# Variant trials on an antibody Fv against a DUF6881 domain-containing protein

An exposed phenylalanine, flanked by an acidic residue, marks the site addressed here on a bacterial DUF6881 domain-containing protein. The binder is an antibody Fv. Structures and binding effects alike are computed in this document, not measured.

Target sequence: MSQARSYLRVEWVHDFATEPVMLYSELDDEMWELRKVEVFRNGTAGCADQNGRTGDTKLSKEPLPSIEEIGADPQFKPVEIGADEFEKIWTQYAS

Starting binder, heavy then light chain: VH: QVQLKESGPGLVAPSQSLSITCTVSGFHLMLSPISWIRQPPGKGLEWLGVIWSSGSTFYNSAFLSRLSISKDNSKSQVFLKMNSLQTDDTAIYYCVRLTKGNLGVWGAGTTVTVSS VL: DVLMTQTPLSLPVSLGDQASISCRSSQSLLNSQGNNLLEWYLQKPGQSPQLLIYKASNRASGVPDRFSGSGSGTDFTLKINRVEAEDLGLYYCFQTLSLPMTFGGGTKLEIK

Predicted starting complex, target first:
Amino acid sequence: MSQARSYLRVEWVHDFATEPVMLYSELDDEMWELRKVEVFRNGTAGCADQNGRTGDTKLSKEPLPSIEEIGADPQFKPVEIGADEFEKIWTQYAS
Amino acid sequence: QVQLKESGPGLVAPSQSLSITCTVSGFHLMLSPISWIRQPPGKGLEWLGVIWSSGSTFYNSAFLSRLSISKDNSKSQVFLKMNSLQTDDTAIYYCVRLTKGNLGVWGAGTTVTVSS
Amino acid sequence: DVLMTQTPLSLPVSLGDQASISCRSSQSLLNSQGNNLLEWYLQKPGQSPQLLIYKASNRASGVPDRFSGSGSGTDFTLKINRVEAEDLGLYYCFQTLSLPMTFGGGTKLEIK
Repeated sequence: MSQARSYLRVEWVHDFATEPVMLYSELDDEMWELRKVEVFRNGTAGCADQNGRTGDTKLSKEPLPSIEEIGADPQFKPVEIGADEFEKIWTQYAS
Repeated sequence: QVQLKESGPGLVAPSQSLSITCTVSGFHLMLSPISWIRQPPGKGLEWLGVIWSSGSTFYNSAFLSRLSISKDNSKSQVFLKMNSLQTDDTAIYYCVRLTKGNLGVWGAGTTVTVSS
Repeated sequence: DVLMTQTPLSLPVSLGDQASISCRSSQSLLNSQGNNLLEWYLQKPGQSPQLLIYKASNRASGVPDRFSGSGSGTDFTLKINRVEAEDLGLYYCFQTLSLPMTFGGGTKLEIK
């Protein structure tokens, strides 16, 4: 039973054209993804929530690791963000 | 630190299926794409496919849909399955972690021989 | 599929020689950011391949500066300034711009 939500932005440093470069997650208090936005190098995005998705974007089937664990891998640059920042990105790409 | 270890059947009869498990440590499998690559005896490297961090896959069509790649992030395991083996599927099979778009860390490989 | 053609297939050398290996791709490997997504790998006898060069010209960590990569678009070269015994083995070029990712056919660097 989730009590609170947190929001994460992860920059993924790589050279692939087909994989996201910025990932936004809305998470419950057990770190399960509730909503997700993947932004690709060409500026397109995929979105997912419990009811549907665009493109190939999918919610994680497992809880995410902690921000510390994600950031331990230098190809990822995680930052905790506020709900307002997430909602702007969600509205921009999911509507 | 970062390690990948392949474990496979060794010897397989023709027409049977191959299953290889790649066990990883030192990184979260949820965060890193994994490629499978093979090398037939005395021949070059062949890229088989990738499983992305998301779990999405792309397979080299040269294998005519015989490939399946899956993973279990909680067990730190990636699985390669190949159906309808022939003798020319004899090779060393590698799992490889993609790091910043390159084949950064390779397993030691596991030899699979397809023979009657 | 992007076809990767390596030459020569076998390159016999004496220790201390300069060696040069060519890789040609069937289409440009230059991405929208101006990077050539071409890599070079060395497979020493009995070992897994290891990364030498990424983005055509950048040496991976721990790779001696006698290794250099050059080229752009479709034509790439790996040079070894003074070949040492530990440099012997199989060299592969590899592209990651398009799926499927593809290797060159390999070049065996060996003693005359």

Prefixes H: and L: mark the binder's heavy and light chains, numbered sequentially; residues without a prefix belong to the target. In the starting model, H:Leu98 and H:Trp52 cover Phe16, H:Leu31 rests on Ile70 and Phe76, and H:Met30 lies against Glu62, Leu64 and Pro65. H:Arg97 forms a salt bridge with Asp73, and L:Lys55 forms one with Asp15. This binder is the first template; each trial is compared with the template current at that point.

## Trial 1: H:Ser53Thr, H:Leu98Thr, H:Gly101Asp

The H:Ser53Thr, H:Leu98Thr, H:Gly101Asp variant is a drop; it is predicted to bind the target far worse. The template stays. Before the changes, H:Ser53 in CDR-H2 lightly touches Trp12, while in CDR-H3 H:Leu98 packs against Phe16 and H:Gly101 grazes His14 and Phe16. The variant has no reliable modelled placement, so its new contacts are unknown. Threonine offers Phe16 less hydrophobic surface than leucine, a possible but unisolated cause.

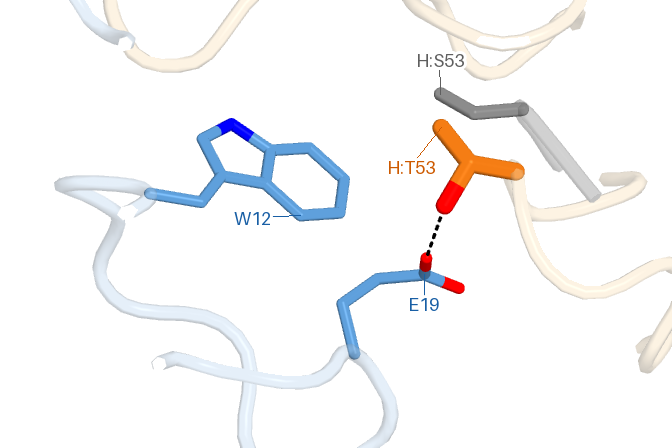
Close-up of H:Ser53Thr near target Trp12 and Glu19, with the old side chain gray, the new one orange and the target's residues blue. Only one of the repeated predictions is pictured each time, with dashes for its possible hydrogen bonds; the text follows the consensus of the predictions, so the two can differ.

## Trial 2: H:Leu31Gln, H:Ser32Tyr, H:Arg97Tyr

Computationally, the binder carrying H:Leu31Gln, H:Ser32Tyr and H:Arg97Tyr binds very unfavorably compared with the template, which is retained. In CDR-H1, H:Leu31 covers Ile70 and Phe76, and H:Ser32 lies at the edge of Asp73 and Gln75. H:Arg97 in CDR-H3 pairs with Asp73. The replacements cannot be placed with confidence. Tyrosine carries no positive charge to offer Asp73, and glutamine is a polar partner for a greasy patch; either may contribute.

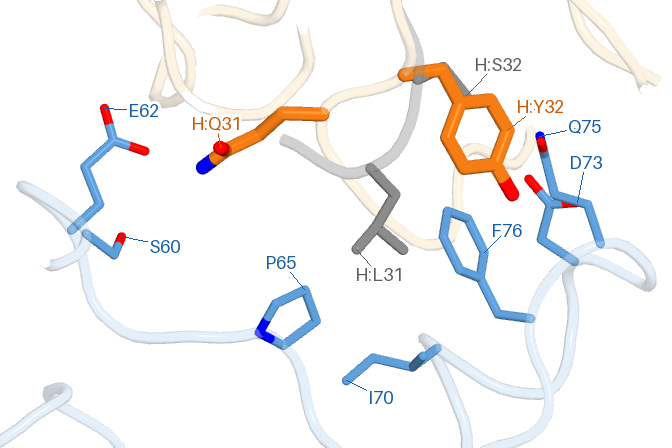
H:Ser32Tyr and H:Leu31Gln, laid onto the earlier design's pose, near target Ser60, Glu62, Pro65, Ile70, Asp73, Gln75 and Phe76.

## Trial 3: H:Thr99Ile, H:Lys100Ser

Entry — H:Thr99Ile with H:Lys100Ser, binder against the target: a predicted improvement on the template. Both changes are carried forward. In CDR-H3, H:Thr99 makes only slight contact with Gln75, and H:Ile99 does the same. H:Lys100 packs on Gln75 and hydrogen-bonds to it through its backbone. H:Ser100 keeps that backbone bond, gives up the packing, and adds a side-chain hydrogen bond to the backbone of Val13. A small polar side chain may suit this close loop contact better than a long charged one, though the pair is not separated.

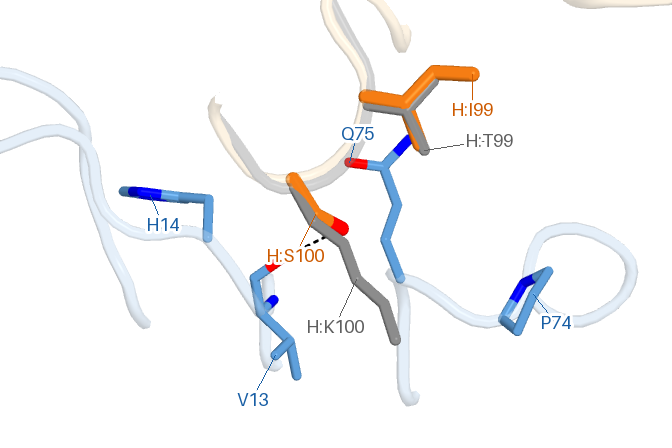
H:Lys100Ser and H:Thr99Ile near target Val13, His14, Pro74 and Gln75.

## Trial 4: H:His28Phe, H:Ile34Val, H:Ser54Gly

The H:His28Phe, H:Ile34Val, H:Ser54Gly variant shows improved predicted binding to the target and becomes the template. In CDR-H1, H:His28 packs on Pro65 and Glu69 and hydrogen-bonds to Glu69; H:Phe28 keeps the packing without the bond. H:Ile34 and H:Val34 both lack steady target contact. H:Gly54 in CDR-H2 just reaches Lys58, which H:Ser54 does not.

Elsewhere, H:Pro33 gains packing on Phe16, H:Trp52 on Thr18 and H:Ser53 on Trp12. H:Asn73 loses its packing and hydrogen bond with Glu62, and L:Met101 leaves Phe16. The inference is that added hydrophobic contact outweighs the lost polar bonds; no single change can be credited.

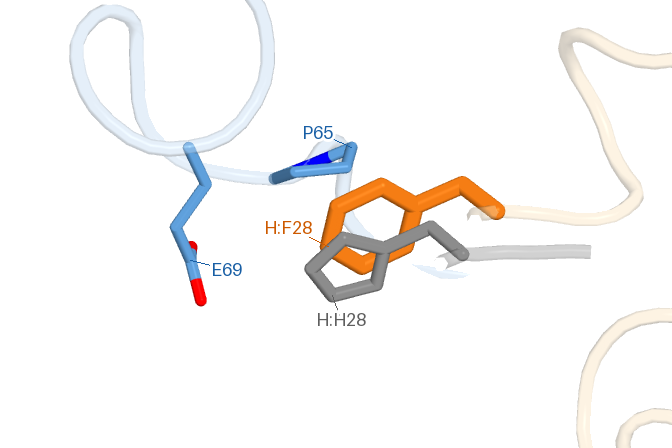
H:His28Phe near target Pro65 and Glu69.

## Trial 5: H:Gly101Phe, L:Leu37Tyr

It is H:Gly101Phe with L:Leu37Tyr that is being evaluated, and the resulting binder is predicted to be a far looser binder of the target than the template, which stands. H:Gly101 skims Asp15 and Phe16; H:Phe101 packs on Val13 instead. In CDR-L1, both L:Leu37 and L:Tyr37 pack on Asp15. H:Ser100 gains a side-chain bond to the backbone of Asp15 but loses its backbone bond to Gln75. H:Ile99 also leaves Gln75, and L:Gln33 loses its hydrogen bond to Arg41. Bulk at position 101 may push CDR-H3 out of register.

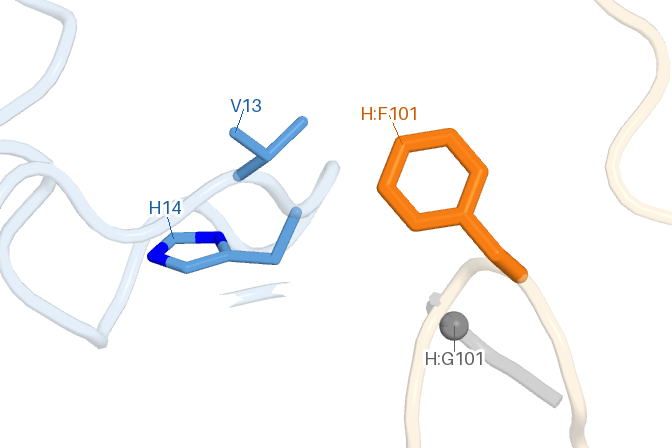
H:Gly101Phe near target Val13 and His14, with the old binder laid onto the new pose.

## Trial 6: H:Phe28Ile, H:Leu31Val, L:Leu37Gln

Carrying H:Phe28Ile, H:Leu31Val and L:Leu37Gln, the binder is expected to bind far worse than the template, which is kept. The template has H:Phe28 on Pro65 and Glu69, H:Leu31 on Ile70 and Phe76, and L:Leu37 against Asp15. No trustworthy arrangement emerges for the replacements. Isoleucine lacks phenylalanine's aromatic ring and valine is smaller than leucine, so thinner hydrophobic cover is one plausible reason.

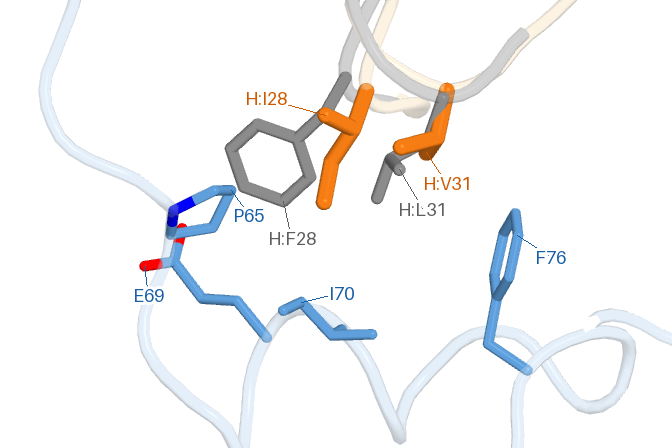
H:Phe28Ile and H:Leu31Val near target Pro65, Glu69, Ile70 and Phe76.

## Trial 7: H:Gly54Val, L:Leu37Phe

The H:Gly54Val, L:Leu37Phe variant is a drop; it is modelled to bind the target far worse, and the template is unchanged. H:Gly54 makes a marginal contact with Lys58, and L:Leu37 packs on Asp15. What replaces these contacts is unclear, as the model is unsure of the complex. Both new side chains are bulkier, so crowding is a reasonable suspicion, not a demonstrated cause.

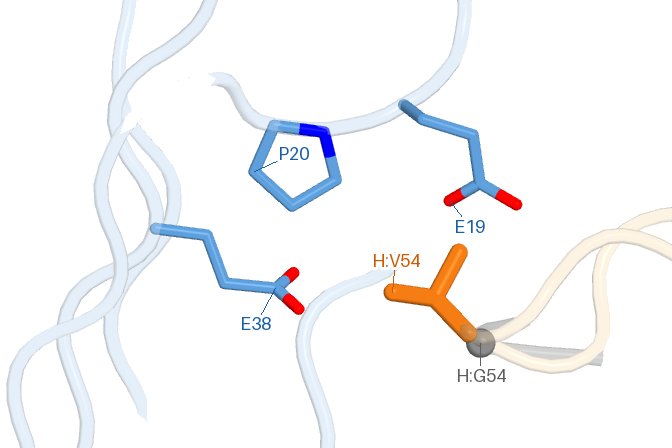
H:Gly54Val, laid onto the earlier design's pose, near target Glu19, Pro20 and Glu38.

## Trial 8: H:Met30Phe, H:Ser53Thr, H:Gly101Arg

Computationally, the binder carrying H:Met30Phe, H:Ser53Thr and H:Gly101Arg binds very unfavorably compared with the template, which remains in place. H:Met30 packs on Glu62, Leu64 and Pro65. H:Ser53 packs on Trp12 and hydrogen-bonds to Glu19 through both backbone and side chain; H:Gly101 brushes Asp15 and Phe16. The new contacts cannot be read reliably. The large arginine in place of glycine may strain the tight CDR-H3 contact, but the trial isolates nothing.

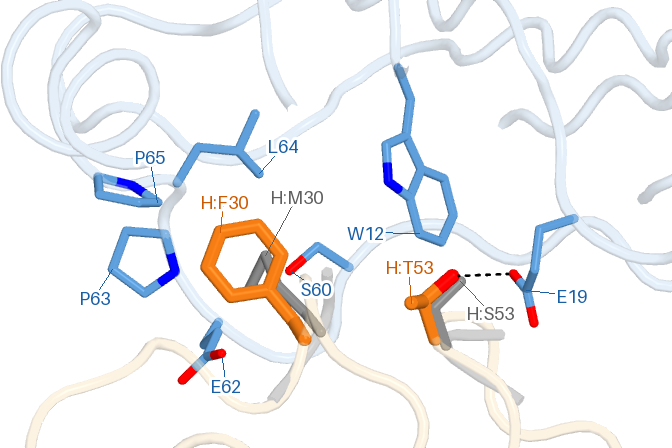
H:Met30Phe and H:Ser53Thr near target Trp12, Glu19, Ser60, Glu62, Pro63, Leu64 and Pro65.

## Trial 9: H:Ser53Thr, H:Asn102Gly, L:Thr96Ser

Entry — H:Ser53Thr, H:Asn102Gly and L:Thr96Ser, binder against the target: a predicted improvement on the template. All three changes carry forward. H:Thr53 keeps the packing on Trp12 and both hydrogen bonds to Glu19, and adds packing on Glu19. H:Gly102 in CDR-H3 lightly meets Phe16, where H:Asn102 has no steady contact. Position 96 in CDR-L3 has none before or after.

H:Pro33 also gains packing on Glu19, while L:Asn31 and L:Asn35 gain hydrogen bonds to Asp15. Threonine's extra methyl group plausibly helps at position 53, but the gain belongs to the set.

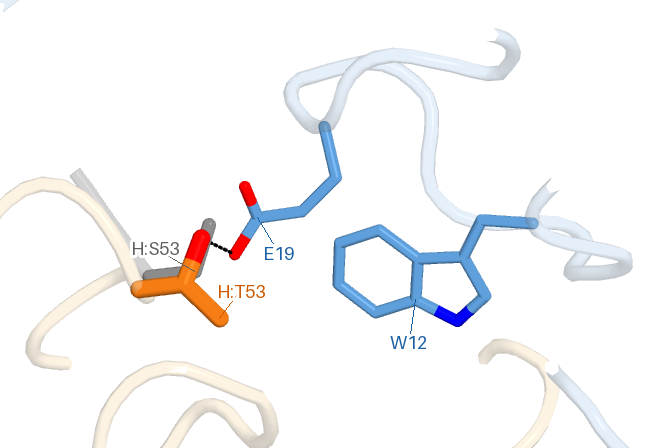
H:Ser53Thr near target Trp12 and Glu19.

## Trial 10: H:Met30Val, H:Gly102Leu, L:Gln33Ser

The H:Met30Val, H:Gly102Leu, L:Gln33Ser variant shows much reduced predicted binding to the target, and the template holds. H:Met30 covers Glu62, Leu64 and Pro65; H:Gly102 lies lightly by Phe16; L:Gln33 hydrogen-bonds to Asp15 and Arg41 and packs on Arg41. The replacement contacts are unresolved. Valine and serine are both shorter than the residues they replace, so lost reach is a possible factor.

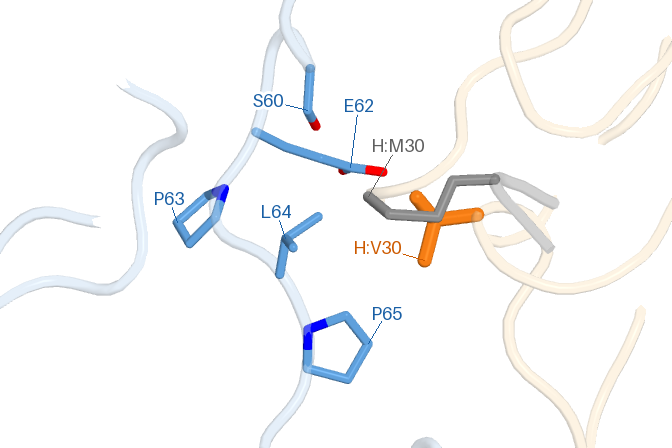
H:Met30Val near target Ser60, Glu62, Pro63, Leu64 and Pro65.

## Trial 11: H:Leu31Phe, H:Thr53Arg, H:Ile99Tyr

It is H:Leu31Phe, H:Thr53Arg and H:Ile99Tyr being evaluated, and the resulting binder is predicted to be far looser on the target than the template, which stays. Yet the visible contacts grow. H:Phe31 keeps Ile70 and Phe76 and adds Pro65. H:Arg53 retains packing on Trp12 and Glu19 and the backbone bond to Glu19, reaches Pro20, and forms salt bridges with Glu19 and Glu38. H:Tyr99 still packs on Gln75 and adds a hydrogen bond to Asp73. The contacts do not explain the large loss; repulsion between H:Arg53 and nearby Lys36 may be part of it.

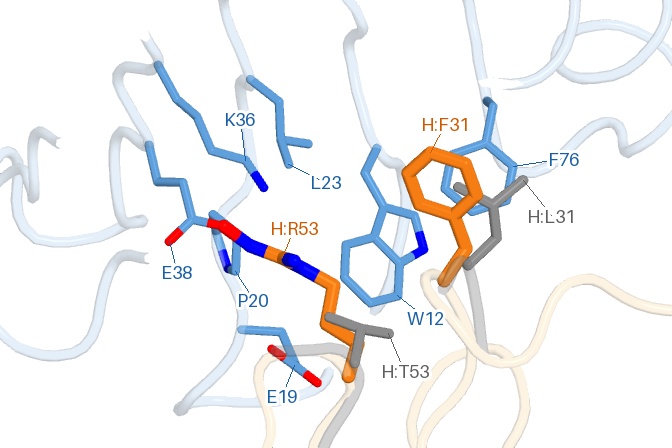
H:Thr53Arg and H:Leu31Phe near target Trp12, Glu19, Pro20, Leu23, Lys36, Glu38 and Phe76.

## Trial 12: H:Leu31Ile, H:Leu98Ile, H:Gly101Asp

Carrying H:Leu31Ile, H:Leu98Ile and H:Gly101Asp, the binder is predicted to bind far worse than the template, which is retained. H:Leu31 packs on Ile70 and Phe76, H:Leu98 on Phe16, and H:Gly101 touches His14, Asp15 and Phe16 lightly. The variant's own contacts remain uncertain. An aspartate placed near Asp15 could bring like charges together, a likely handicap.

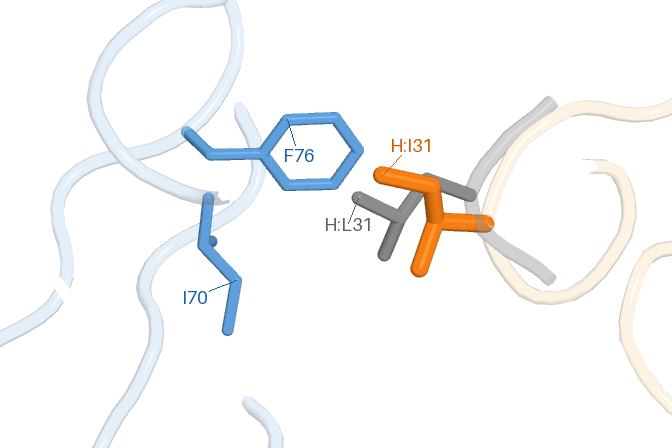
H:Leu31Ile, laid onto the earlier design's pose, near target Ile70 and Phe76.

## Trial 13: H:Thr53Ser, H:Ile99Thr, H:Leu103Lys

The H:Thr53Ser, H:Ile99Thr, H:Leu103Lys variant is a drop; it is predicted to bind the target worse, and the template persists. H:Ser53 keeps Trp12 and both hydrogen bonds to Glu19 but loses the packing on Glu19. H:Thr99 trades its packing on Gln75 for a faint touch on Phe16. Position 103 in CDR-H3 lacks steady contact either way.

H:Ser100 gains packing and side-chain hydrogen bonds at Asp15 but loses its backbone bond to Gln75, and H:Pro33 leaves Glu19. Reduced hydrophobic surface at positions 53 and 99 is a plausible reason.

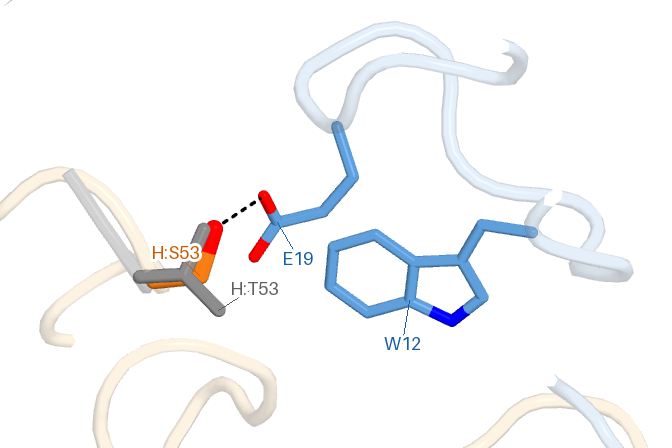
H:Thr53Ser near target Trp12 and Glu19.

## Trial 14: H:Leu31Ile, L:Asn35Trp

Computationally, the binder carrying H:Leu31Ile and L:Asn35Trp binds very unfavorably compared with the template, which carries on. H:Leu31 packs on Ile70 and Phe76, and L:Asn35 in CDR-L1 hydrogen-bonds to Asp15. Neither replacement has a dependable modelled position. Tryptophan is far larger than asparagine and may not fit beside Asp15.

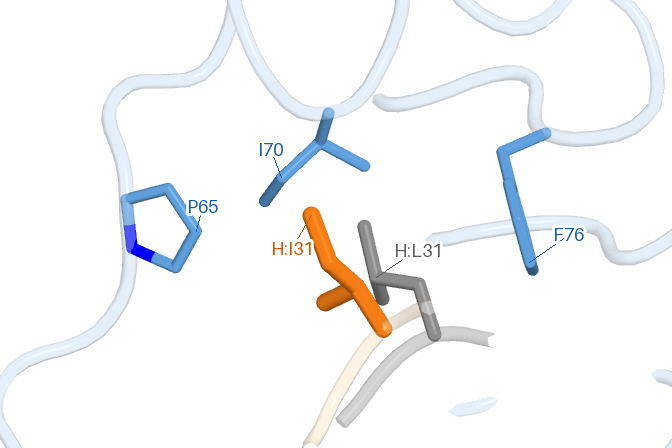
H:Leu31Ile near target Pro65, Ile70 and Phe76.

## Trial 15: L:Gln33Arg, L:Lys55Leu

Entry — L:Gln33Arg with L:Lys55Leu, binder against the target: essentially no predicted change from the template, which is kept. L:Gln33 bonds to Asp15 and Arg41 and packs on Arg41. L:Arg33 instead forms a salt bridge with Asp15 and a side-chain hydrogen bond to the backbone of His14, with its charge close to that of Arg41. In CDR-L2, L:Lys55 has a salt bridge with Asp15, whereas L:Leu55 scarcely meets it. The positive charge facing Asp15 has in effect moved from one position to the other, which may explain the balance.

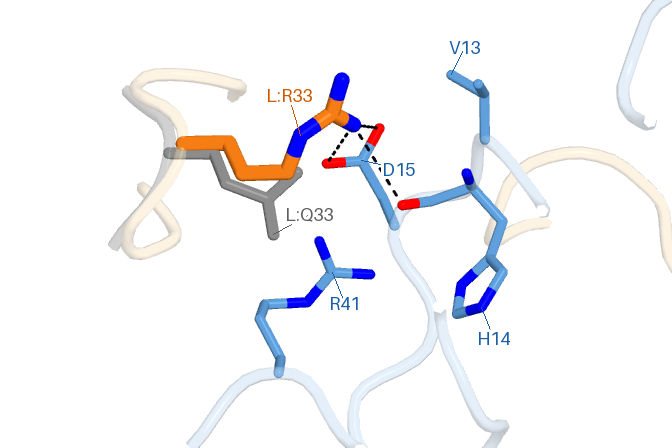
L:Gln33Arg near target Val13, His14, Asp15 and Arg41.

## Trial 16: H:Arg97Leu, H:Leu98His, L:Lys55Arg

The H:Arg97Leu, H:Leu98His, L:Lys55Arg variant shows much reduced predicted binding to the target, so the template is unchanged. H:Leu97 loses the salt bridge with Asp73 and finds no steady contact. H:His98 still packs on Phe16, and L:Arg55 keeps the salt bridge with Asp15. H:Trp52 leaves Thr18, H:Ser100 loses its backbone bond to Gln75, and L:Asn31 loses its bond to Asp15. The unpaired charge on Asp73 is a likely contributor, though not an isolated one.

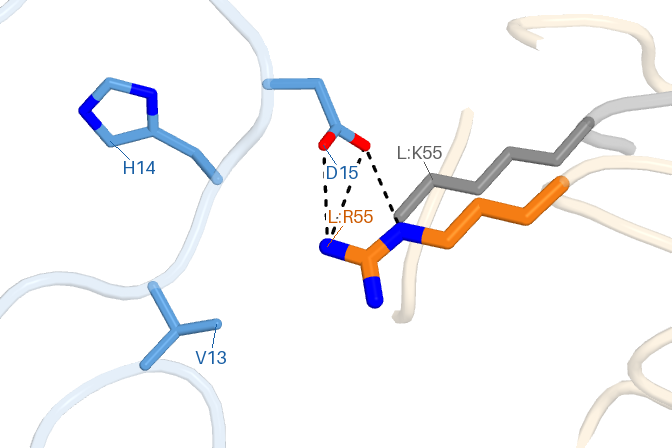
L:Lys55Arg near target Val13, His14 and Asp15.

## The final template

The overall best is the template set in Trial 9, predicted to bind far better than the starting binder. It combines H:His28Phe, H:Ile34Val, H:Ser53Thr, H:Ser54Gly, H:Thr99Ile, H:Lys100Ser, H:Asn102Gly and L:Thr96Ser.

Final binder, heavy then light chain: VH: QVQLKESGPGLVAPSQSLSITCTVSGFFLMLSPVSWIRQPPGKGLEWLGVIWTGGSTFYNSAFLSRLSISKDNSKSQVFLKMNSLQTDDTAIYYCVRLISGGLGVWGAGTTVTVSS VL: DVLMTQTPLSLPVSLGDQASISCRSSQSLLNSQGNNLLEWYLQKPGQSPQLLIYKASNRASGVPDRFSGSGSGTDFTLKINRVEAEDLGLYYCFQSLSLPMTFGGGTKLEIK

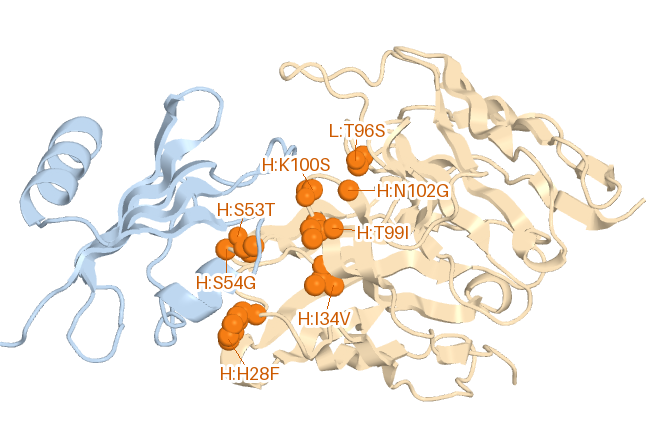
The whole final complex, with the target pale blue, the binder pale orange, and the side chains that differ from the start shown as orange spheres.

## What this target wants from a binder

The predictions favor a hydrophobic heavy-chain surface with a few well-placed polar contacts. In CDR-H1, they favor phenylalanine at H:28 against Pro65, methionine at H:30 against Leu64 and Pro65, and leucine at H:31 against Ile70 and Phe76. Every substitute tried at H:31, even the similar isoleucine, sits in a far weaker variant, though always alongside other changes.

In CDR-H2, threonine at H:53 suits Trp12 and Glu19. It also appears in two failed combinations, so it is no guarantee. In CDR-H3, the favored set is arginine at H:97 for Asp73, leucine at H:98 for Phe16, isoleucine at H:99 and a small serine at H:100 beside Gln75. Glycine at H:101 is best left alone: aspartate, phenylalanine and arginine all accompany large predicted losses.

On the light chain, Asp15 calls for polar or positive partners. Asparagines at L:31 and L:35 serve it, and a positive charge seems workable from either L:55 or L:33. Leucine at L:37 is the safer choice, since tyrosine, glutamine and phenylalanine each appear in far weaker variants.

The predictions advise against bulk at the CDR-H3 glycines, loss of the charge facing Asp73, and trimming of the hydrophobic contacts. Extra contacts alone are a poor guide, as Trial 11 shows. Most changes were tested in groups, so these preferences remain provisional.